The binder covers a largely hydrophobic stretch of β-sheet, with neighboring loops and a charged helix, on a nuclear transport factor 2 family protein from Burkholderiales. It is a 68-residue minibinder that meets this surface with two helices.

Target sequence: MSEISTKGRELYAALNSGDADALARLLRDDFSGCLSPGLPRGLGKTYGGLNAMMGEAWAVVDQLFDLDVEVDQLFEAGDMLIARGMYHGTAKQSGKAFRAAFAHFWHYDGTQFSQLQQITDTGLWRDAIE

Starting binder: RRRRRREEREEELREIYELIYELYQQQLRSVARRAGDPDEEYVAEEVEEIYEWYSDFIERLDEAFDND

Co-folded model of the target and the binder:
């Protein structure tokens, strides 16, 4: 397993456990998070900076959903790490569970990840919460 | 062995393109289900945004594999 794939596995472990210290080591301070248009509650937009991504995206997602991210496969393509897998989620208010496929494109600068682009089945997220 | 690994990588790549297209289609279906009037201006804007998002993913994927 390559260095970028090893770092990617660590990244997903940190996301699933909420390990903010690990995230800060793996992600650049100017990290850009680009989430799927159509995610509920206006979440589907671009967040500039790690602090914004943590506080305005991931923290809000955690407030709305119990999520586990299952990574089924990782691919390396140049400076990009591509993940495909499944979100296993439950909307906290409704109790409704969902499973939504995703693809994540992580951009890597040789030391840290600089960007995430996410595409997922946003209708399933909306159905669970709305 | 190298040929088999190359064929496996090409198949994996194809599967990623297919997944992104399927997710794009799911997003369009979601818009269609929510639309009460398909002629509403914001429906057209949402469809355009979803298409541009899909196109950006494909462009990025194409670029990544043009560098091999």
């Amino acid at each position: 397993m390559s260095e970028i794939s090893t770092k990617g596995r660590e990244l997903y472990a940190a996301l699933n456990s909420g390990d903010a210290d690990a995230l800060a080591r793996l992600l650049r301070d100017d990290f850009s998070g680009c989430l799927s248009p159509g995610l509920p509650r206006g979440l589907g937009k671009t967040y500039g900076g790690l602090n914004a991504m943590m506080g305005e995206a991931w923290a809000v997602v955690d407030q709305l959903f119990d999520l586990d991210v299952e990574v089924d496969q990782l691919f390396e393509a140049g400076d990009m790490l591509i993940a495909r897998g499944m979100y296993h989620g439950t909307a906290k208010q409704s109790g409704k569970a969902f499973r939504a496929a995703f693809a994540h494109f992580w951009h890597y600068d040789g030391t840290q990840f600089s960007q995430l682009q996410q595409i997922t089945d946003t209708g399933l997220w909306r159905d669970a919460i709305e | 062995r190298r040929r088999r690994r190359r064929e496996e990588r090409e198949e994996e790549l194809r599967e990623i393109y297919e997944l992104i297209y399927e997710l794009y289609q799911q997003q369009l279906r979601s818009v269609a289900r929510r639309a009460g009037d398909p002629d509403e201006e914001y429906v057209a804007e949402e469809v355009e945004e979803i298409y541009e998002w899909y196109s950006d993913f494909i462009e990025r994927l194409d670029e990544a594999f043009d560098n091999d």

All structures and binding effects here are computed, not measured, and may be mistaken.

## E12Y

Binder E12, in helix 1, rests against target F75. With E12Y, the binder is predicted to be comparable to the starting design, which is retained. The tyrosine also reaches target Q73, but binder I16 leaves F75, so gains and losses may cancel.

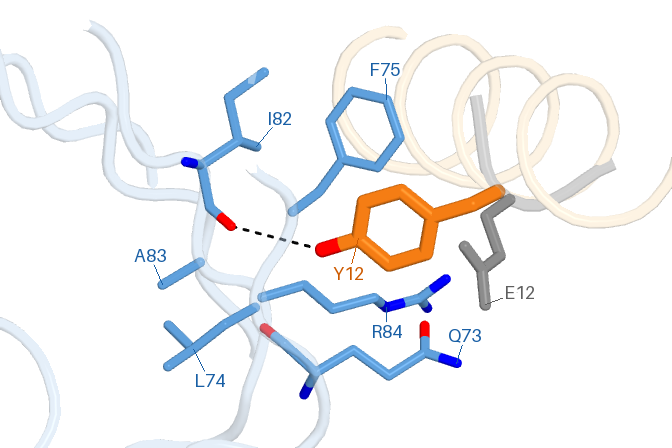
E12Y near target Q73 and F75, with the old side chain gray, the new one orange and target residues blue. These views use one predicted model apiece and draw its polar contacts as dashes; some don't hold up in repeat predictions, and the text doesn't count them.

## E12L+A64M

Binder E12 touches target F75, and A64, in helix 2, touches target A77. Predicted binding decreases. L12 adds A77 and M64 reaches target M80 and H107, but the pose shifts, taking binder L23 off target T120 and D121. The displacement may outweigh the new packing.

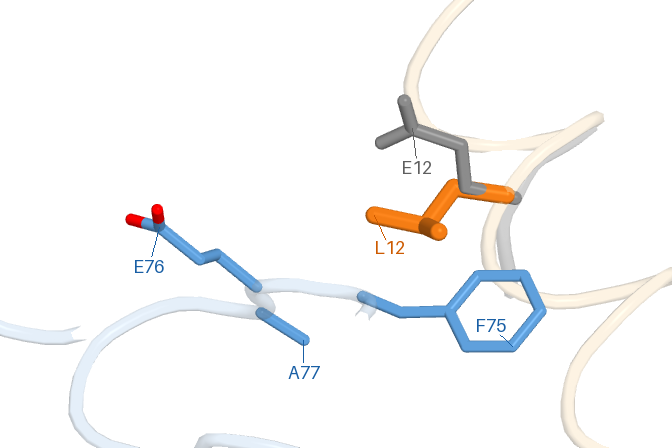
E12L beside target F75, E76 and A77, with the old binder overlaid on the new pose.

## R9T+F57Y

Binder R9 hydrogen-bonds to the backbone of target E76, while F57 lies against target F105 and Q117 through I119. Modelled affinity declines sharply. T9 touches only F75, Y57 loses Q118 and I119, and binder W53 loses its hydrogen bond to the Q118 backbone. Either substitution could be responsible.

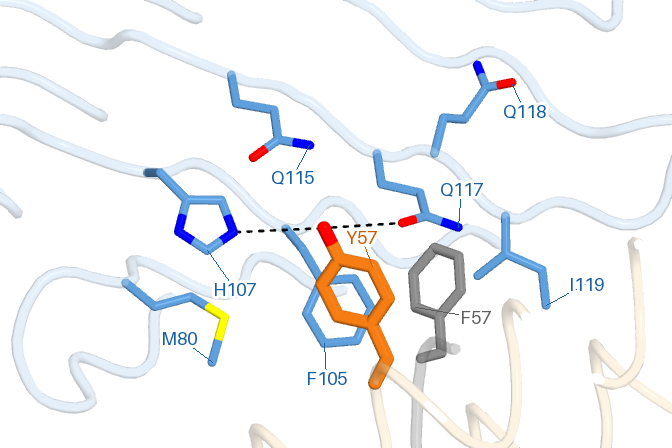
F57Y with target F105, Q117, Q118 and I119.

## E15W+L61W

Binder E15 forms a salt bridge with target R84, and L61 contacts target F105. This variant is predicted to be a far weaker binder, and the complex cannot be modelled reliably. Removing the charge pair or crowding position 61 are plausible causes.

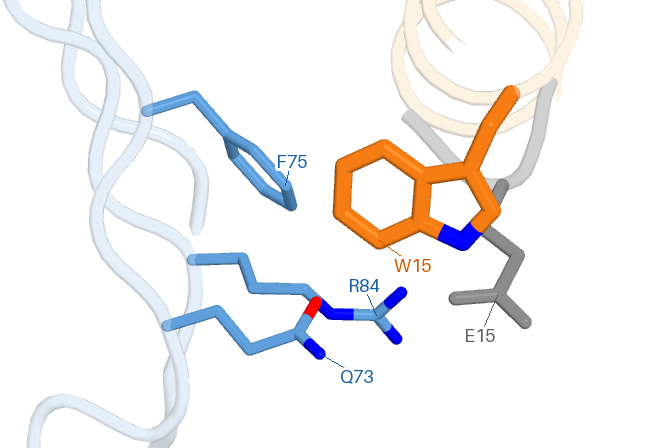
E15W near target Q73, F75 and R84.

## F57A

Binder F57 covers target F105, Q117, Q118 and I119. Predicted binding increases, and F57A is carried forward. Alanine keeps F105 and I119, while binder W53 gains target L35, and binder R9 and L13 gain F75. Removing the ring probably lets both helices settle against the sheet.

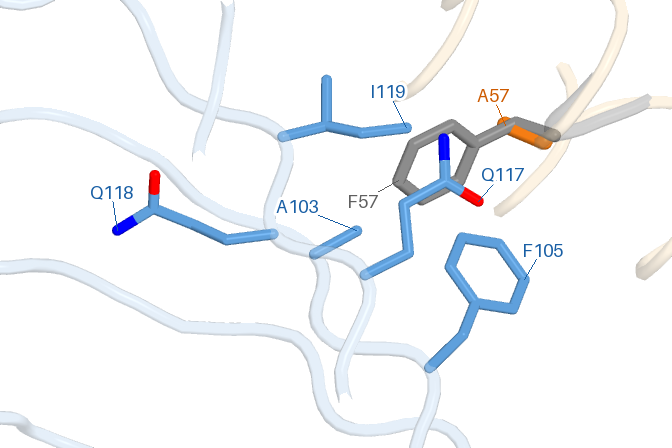
F57A with target F105, Q117, Q118 and I119.

## Q26R+R60K

Binder Q26 touches target D121. R60 contacts target M80, F105 and Q117, hydrogen-bonding to Q115 and Q117. Modelled affinity improves, making this the best design so far. R26 adds a salt bridge to D121, while K60 gives up the Q115 bond and gains H107. The charge pair is a plausible cause, but neither substitution is tested alone.

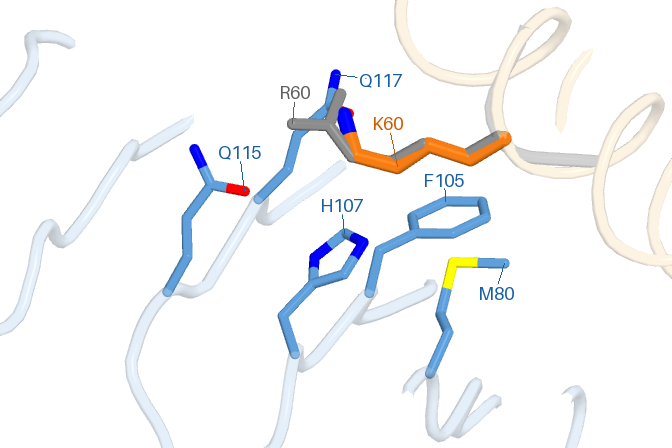
R60K among target M80, F105, H107, Q115 and Q117.

## A57L

Binder A57 sits against target F105 and I119. With A57L, the binder is predicted to be weaker than the best design so far. Leucine adds target Q117, but binder W53 loses target L35, S36 and a backbone hydrogen bond to Q117. Bulk at 57 appears to unseat the tryptophan.

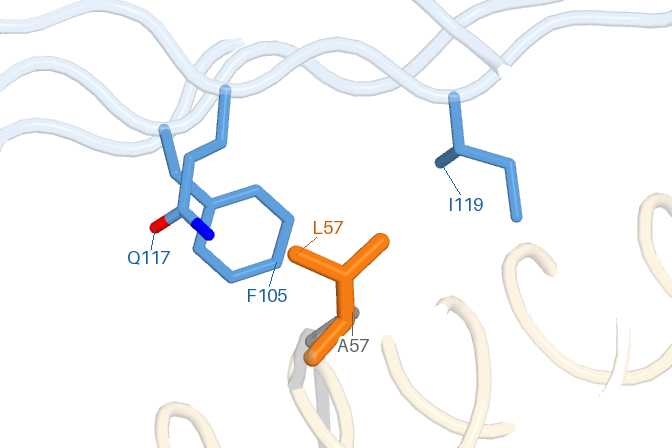
A57L beside target F105, Q117 and I119.

## R9K+D37E

Binder R9 contacts target F75 and bonds to the E76 backbone; binder D37, in a loop, has no lasting target contact. Computed binding decreases. K9 keeps F75 without the hydrogen bond, binder I16 leaves F75, and E37 stays unengaged. Positive charge alone seemingly cannot replace arginine's longer, hydrogen-bonding side chain.

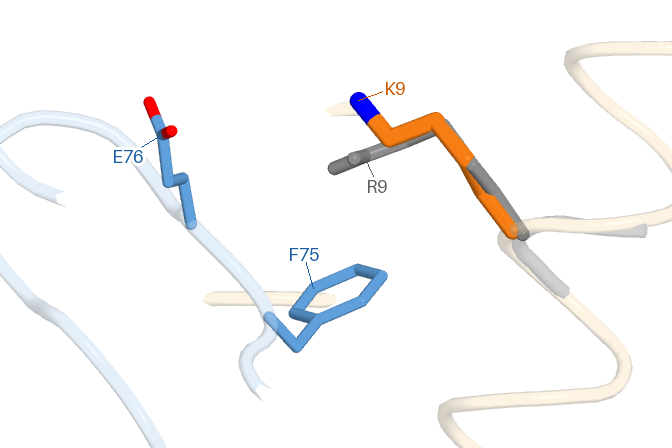
R9K near target F75 and E76.

## R9K+L13A

Binder R9 and L13 both touch target F75, with R9 also bonded to the E76 backbone. Predicted affinity declines. Neither K9 nor A13 maintains a target contact, which probably loosens this end of helix 1.

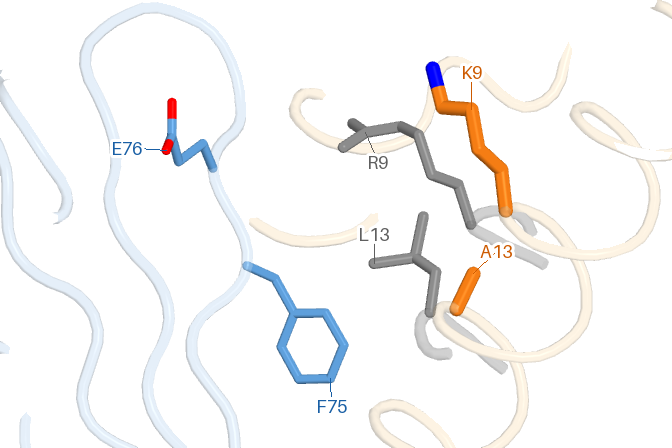
R9K+L13A near target F75 and E76.

## A57P+K60W

Binder A57 meets target F105 and I119; K60 lies along target M80, F105 and H107 and hydrogen-bonds to Q117. The variant is predicted to be comparable to the best design so far and is not kept. Both new residues retain their packing partners and touch Q117. Extra packing may offset the lost hydrogen bond and any helix strain from proline.

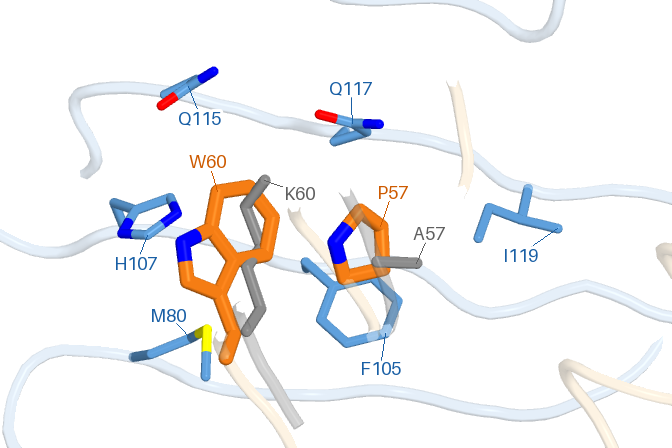
A57P+K60W with target M80, F105, H107, Q117 and I119.

## R9Q+L61Q

Binder R9 engages target F75 and E76, and L61 rests on target F105. Computed binding drops steeply, and no dependable pose emerges. Losing the arginine and placing a polar amide against a hydrophobic ring could both contribute.

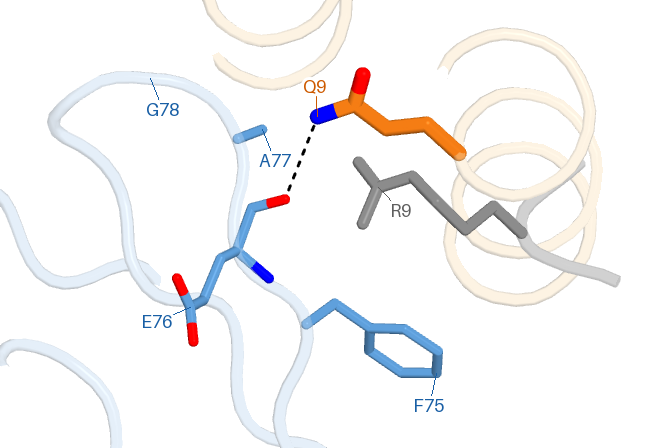
R9Q near target F75, E76 and A77.

## S30D

Binder S30 only grazes target G123 and R126. Predicted affinity is essentially unchanged, and serine stays. Aspartate contacts G123 and forms a salt bridge with R126, but also approaches target D127, so repulsion may cancel the attraction.

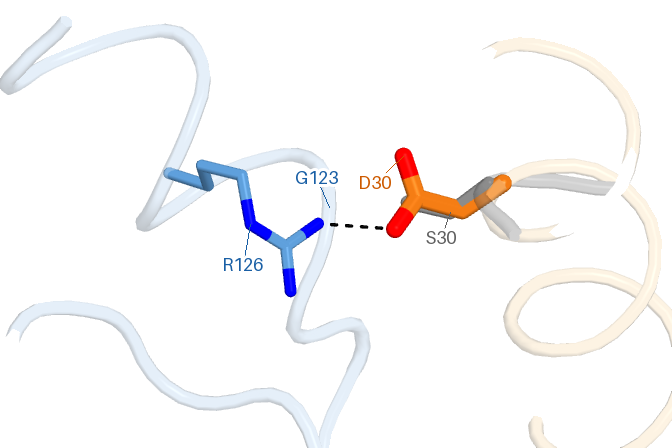
S30D beside target G123 and R126.

## L13Y+I20M

Binder L13 touches target F75, and I20 bridges target F105 and I119. The result is a weaker predicted binder than the best design so far. Y13 finds no stable partner and M20 loses I119, suggesting that the original aliphatic shapes fit the sheet better.

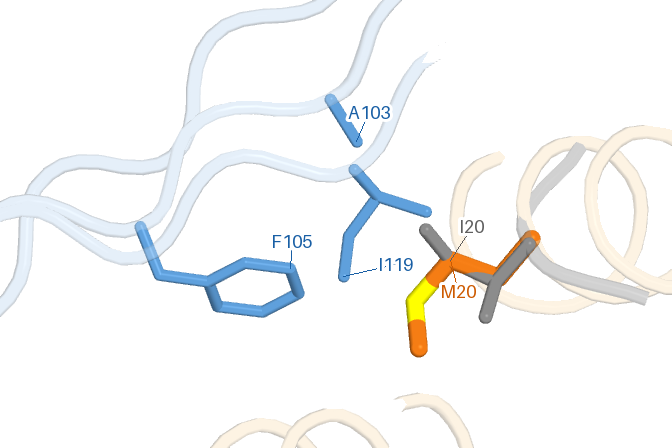
I20M with target A103, F105 and I119.

## E12D+L61F

Binder E12 and L61 contact target F75 and F105, respectively. Modelled binding decreases greatly. D12 keeps F75, but F61 trades F105 for target I82. Binder R9 and L13 lose F75, and I20 loses I119. The ring may disturb how both helices sit, although its effect is not isolated.

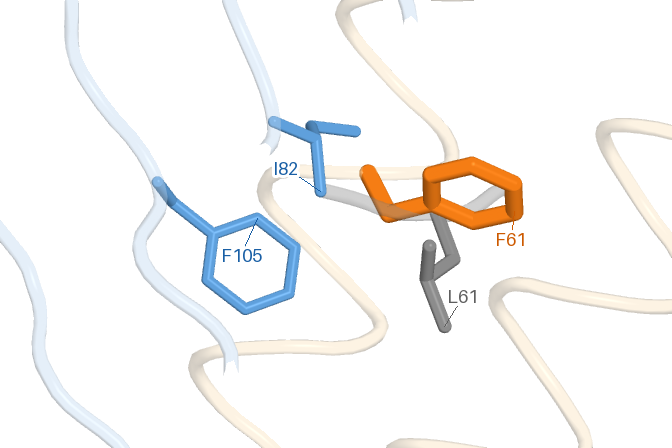
L61F near target I82 and F105.

## A64E

Binder A64 lightly brushes target F75, A77, M80 and I82. Predicted affinity falls far below that of the best design so far. Glutamate presses against A77 and M80, while binder R9 and L13 lose F75 and A57 loses I119. A larger, charged side chain probably fits this nonpolar patch poorly.

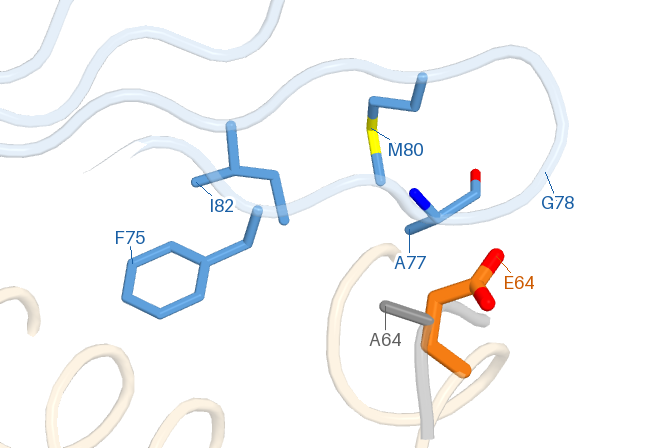
A64E among target F75, A77, M80 and I82.

## W53Y+K60D

Binder W53 lies against target C34 through P37 and Q117, with hydrogen bonds to Q117 and the Q118 backbone. K60 contacts target M80, F105, H107 and Q117. Predicted binding is comparable to the best design so far, which is retained. Y53 keeps most contacts, reaches I119 and adds a hydrogen bond to the C34 backbone, while D60 scarcely reaches the target. Gains at 53 may balance losses at 60.

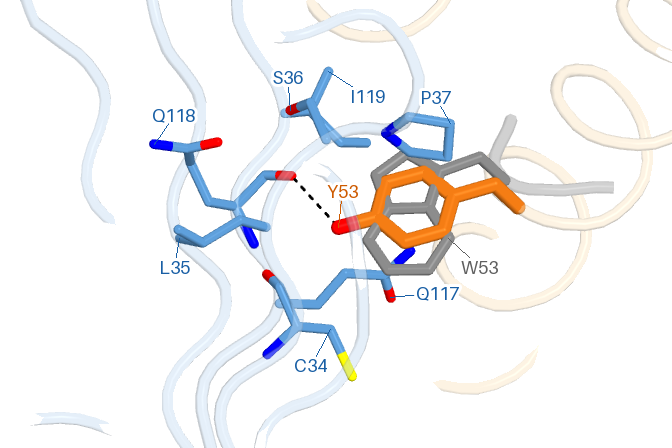
W53Y with target C34, S36, P37, Q117, Q118 and I119.

## K60E

Binder K60 lies along target M80, F105 and H107 and bonds to Q117. Computed binding decreases sharply. Glutamate keeps M80 and F105 but hydrogen-bonds to H107 instead of Q117. The contacts do not explain so large a drop, and charge alone is a doubtful cause because aspartate is tolerated here alongside W53Y.

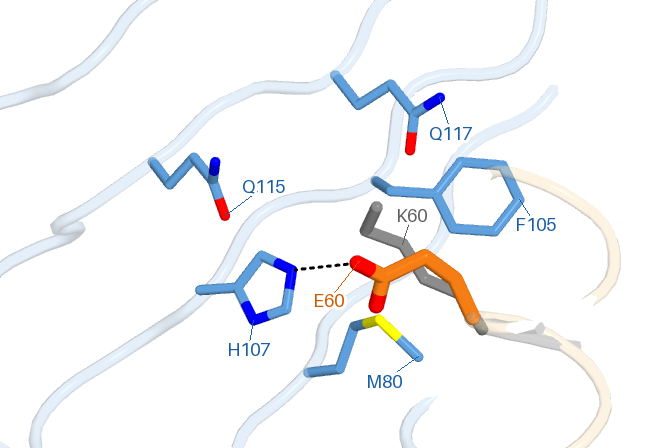
K60E among target M80, F105, H107 and Q117.

## Final design and target preferences

The best design overall carries Q26R+F57A+R60K and is predicted to bind far better than the start, with a confidently modelled interface.

Final binder: RRRRRREEREEELREIYELIYELYQRQLRSVARRAGDPDEEYVAEEVEEIYEWYSDAIEKLDEAFDND

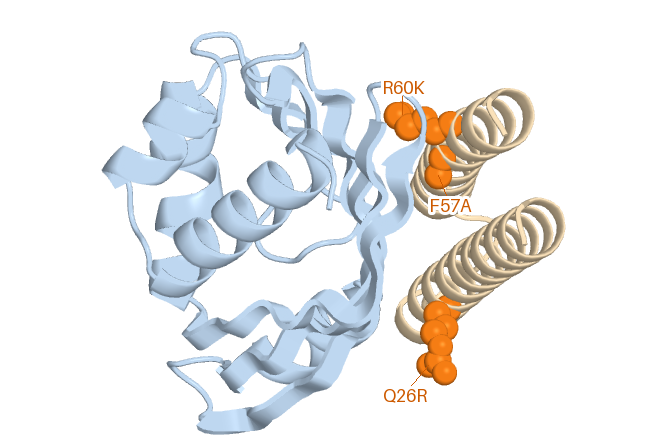
The final complex, with the target pale blue, the binder pale orange and the side chains that differ from the start as orange spheres.

The predictions favor close-fitting aliphatic side chains over target F75, I82, F105 and I119, supplied by binder L13, I16, I20, A57 and L61, with L23 covering target A101, F102 and I119 through D121. Position 57 does best as alanine, the only gain isolated to one substitution. Position 53 suits an aromatic residue, tryptophan or possibly tyrosine, against the target's L35 to P37 loop and Q117.

Around this core, the models favor binder R9 at the target E76 backbone and the combination of R26, paired with target D121, and K60, bonded to target Q117. Binder R33 pairs with target D127 throughout, though it is never substituted. Added contacts from Y12 or D30 bring no predicted benefit.

The predictions argue against leucine or phenylalanine at binder position 57 and glutamate at 60 or 64. Every variant replacing R9, L13 or L61 also fares worse, although each carries a second substitution. Above all, they disfavor gaining a local contact at the cost of unseating either helix from the sheet.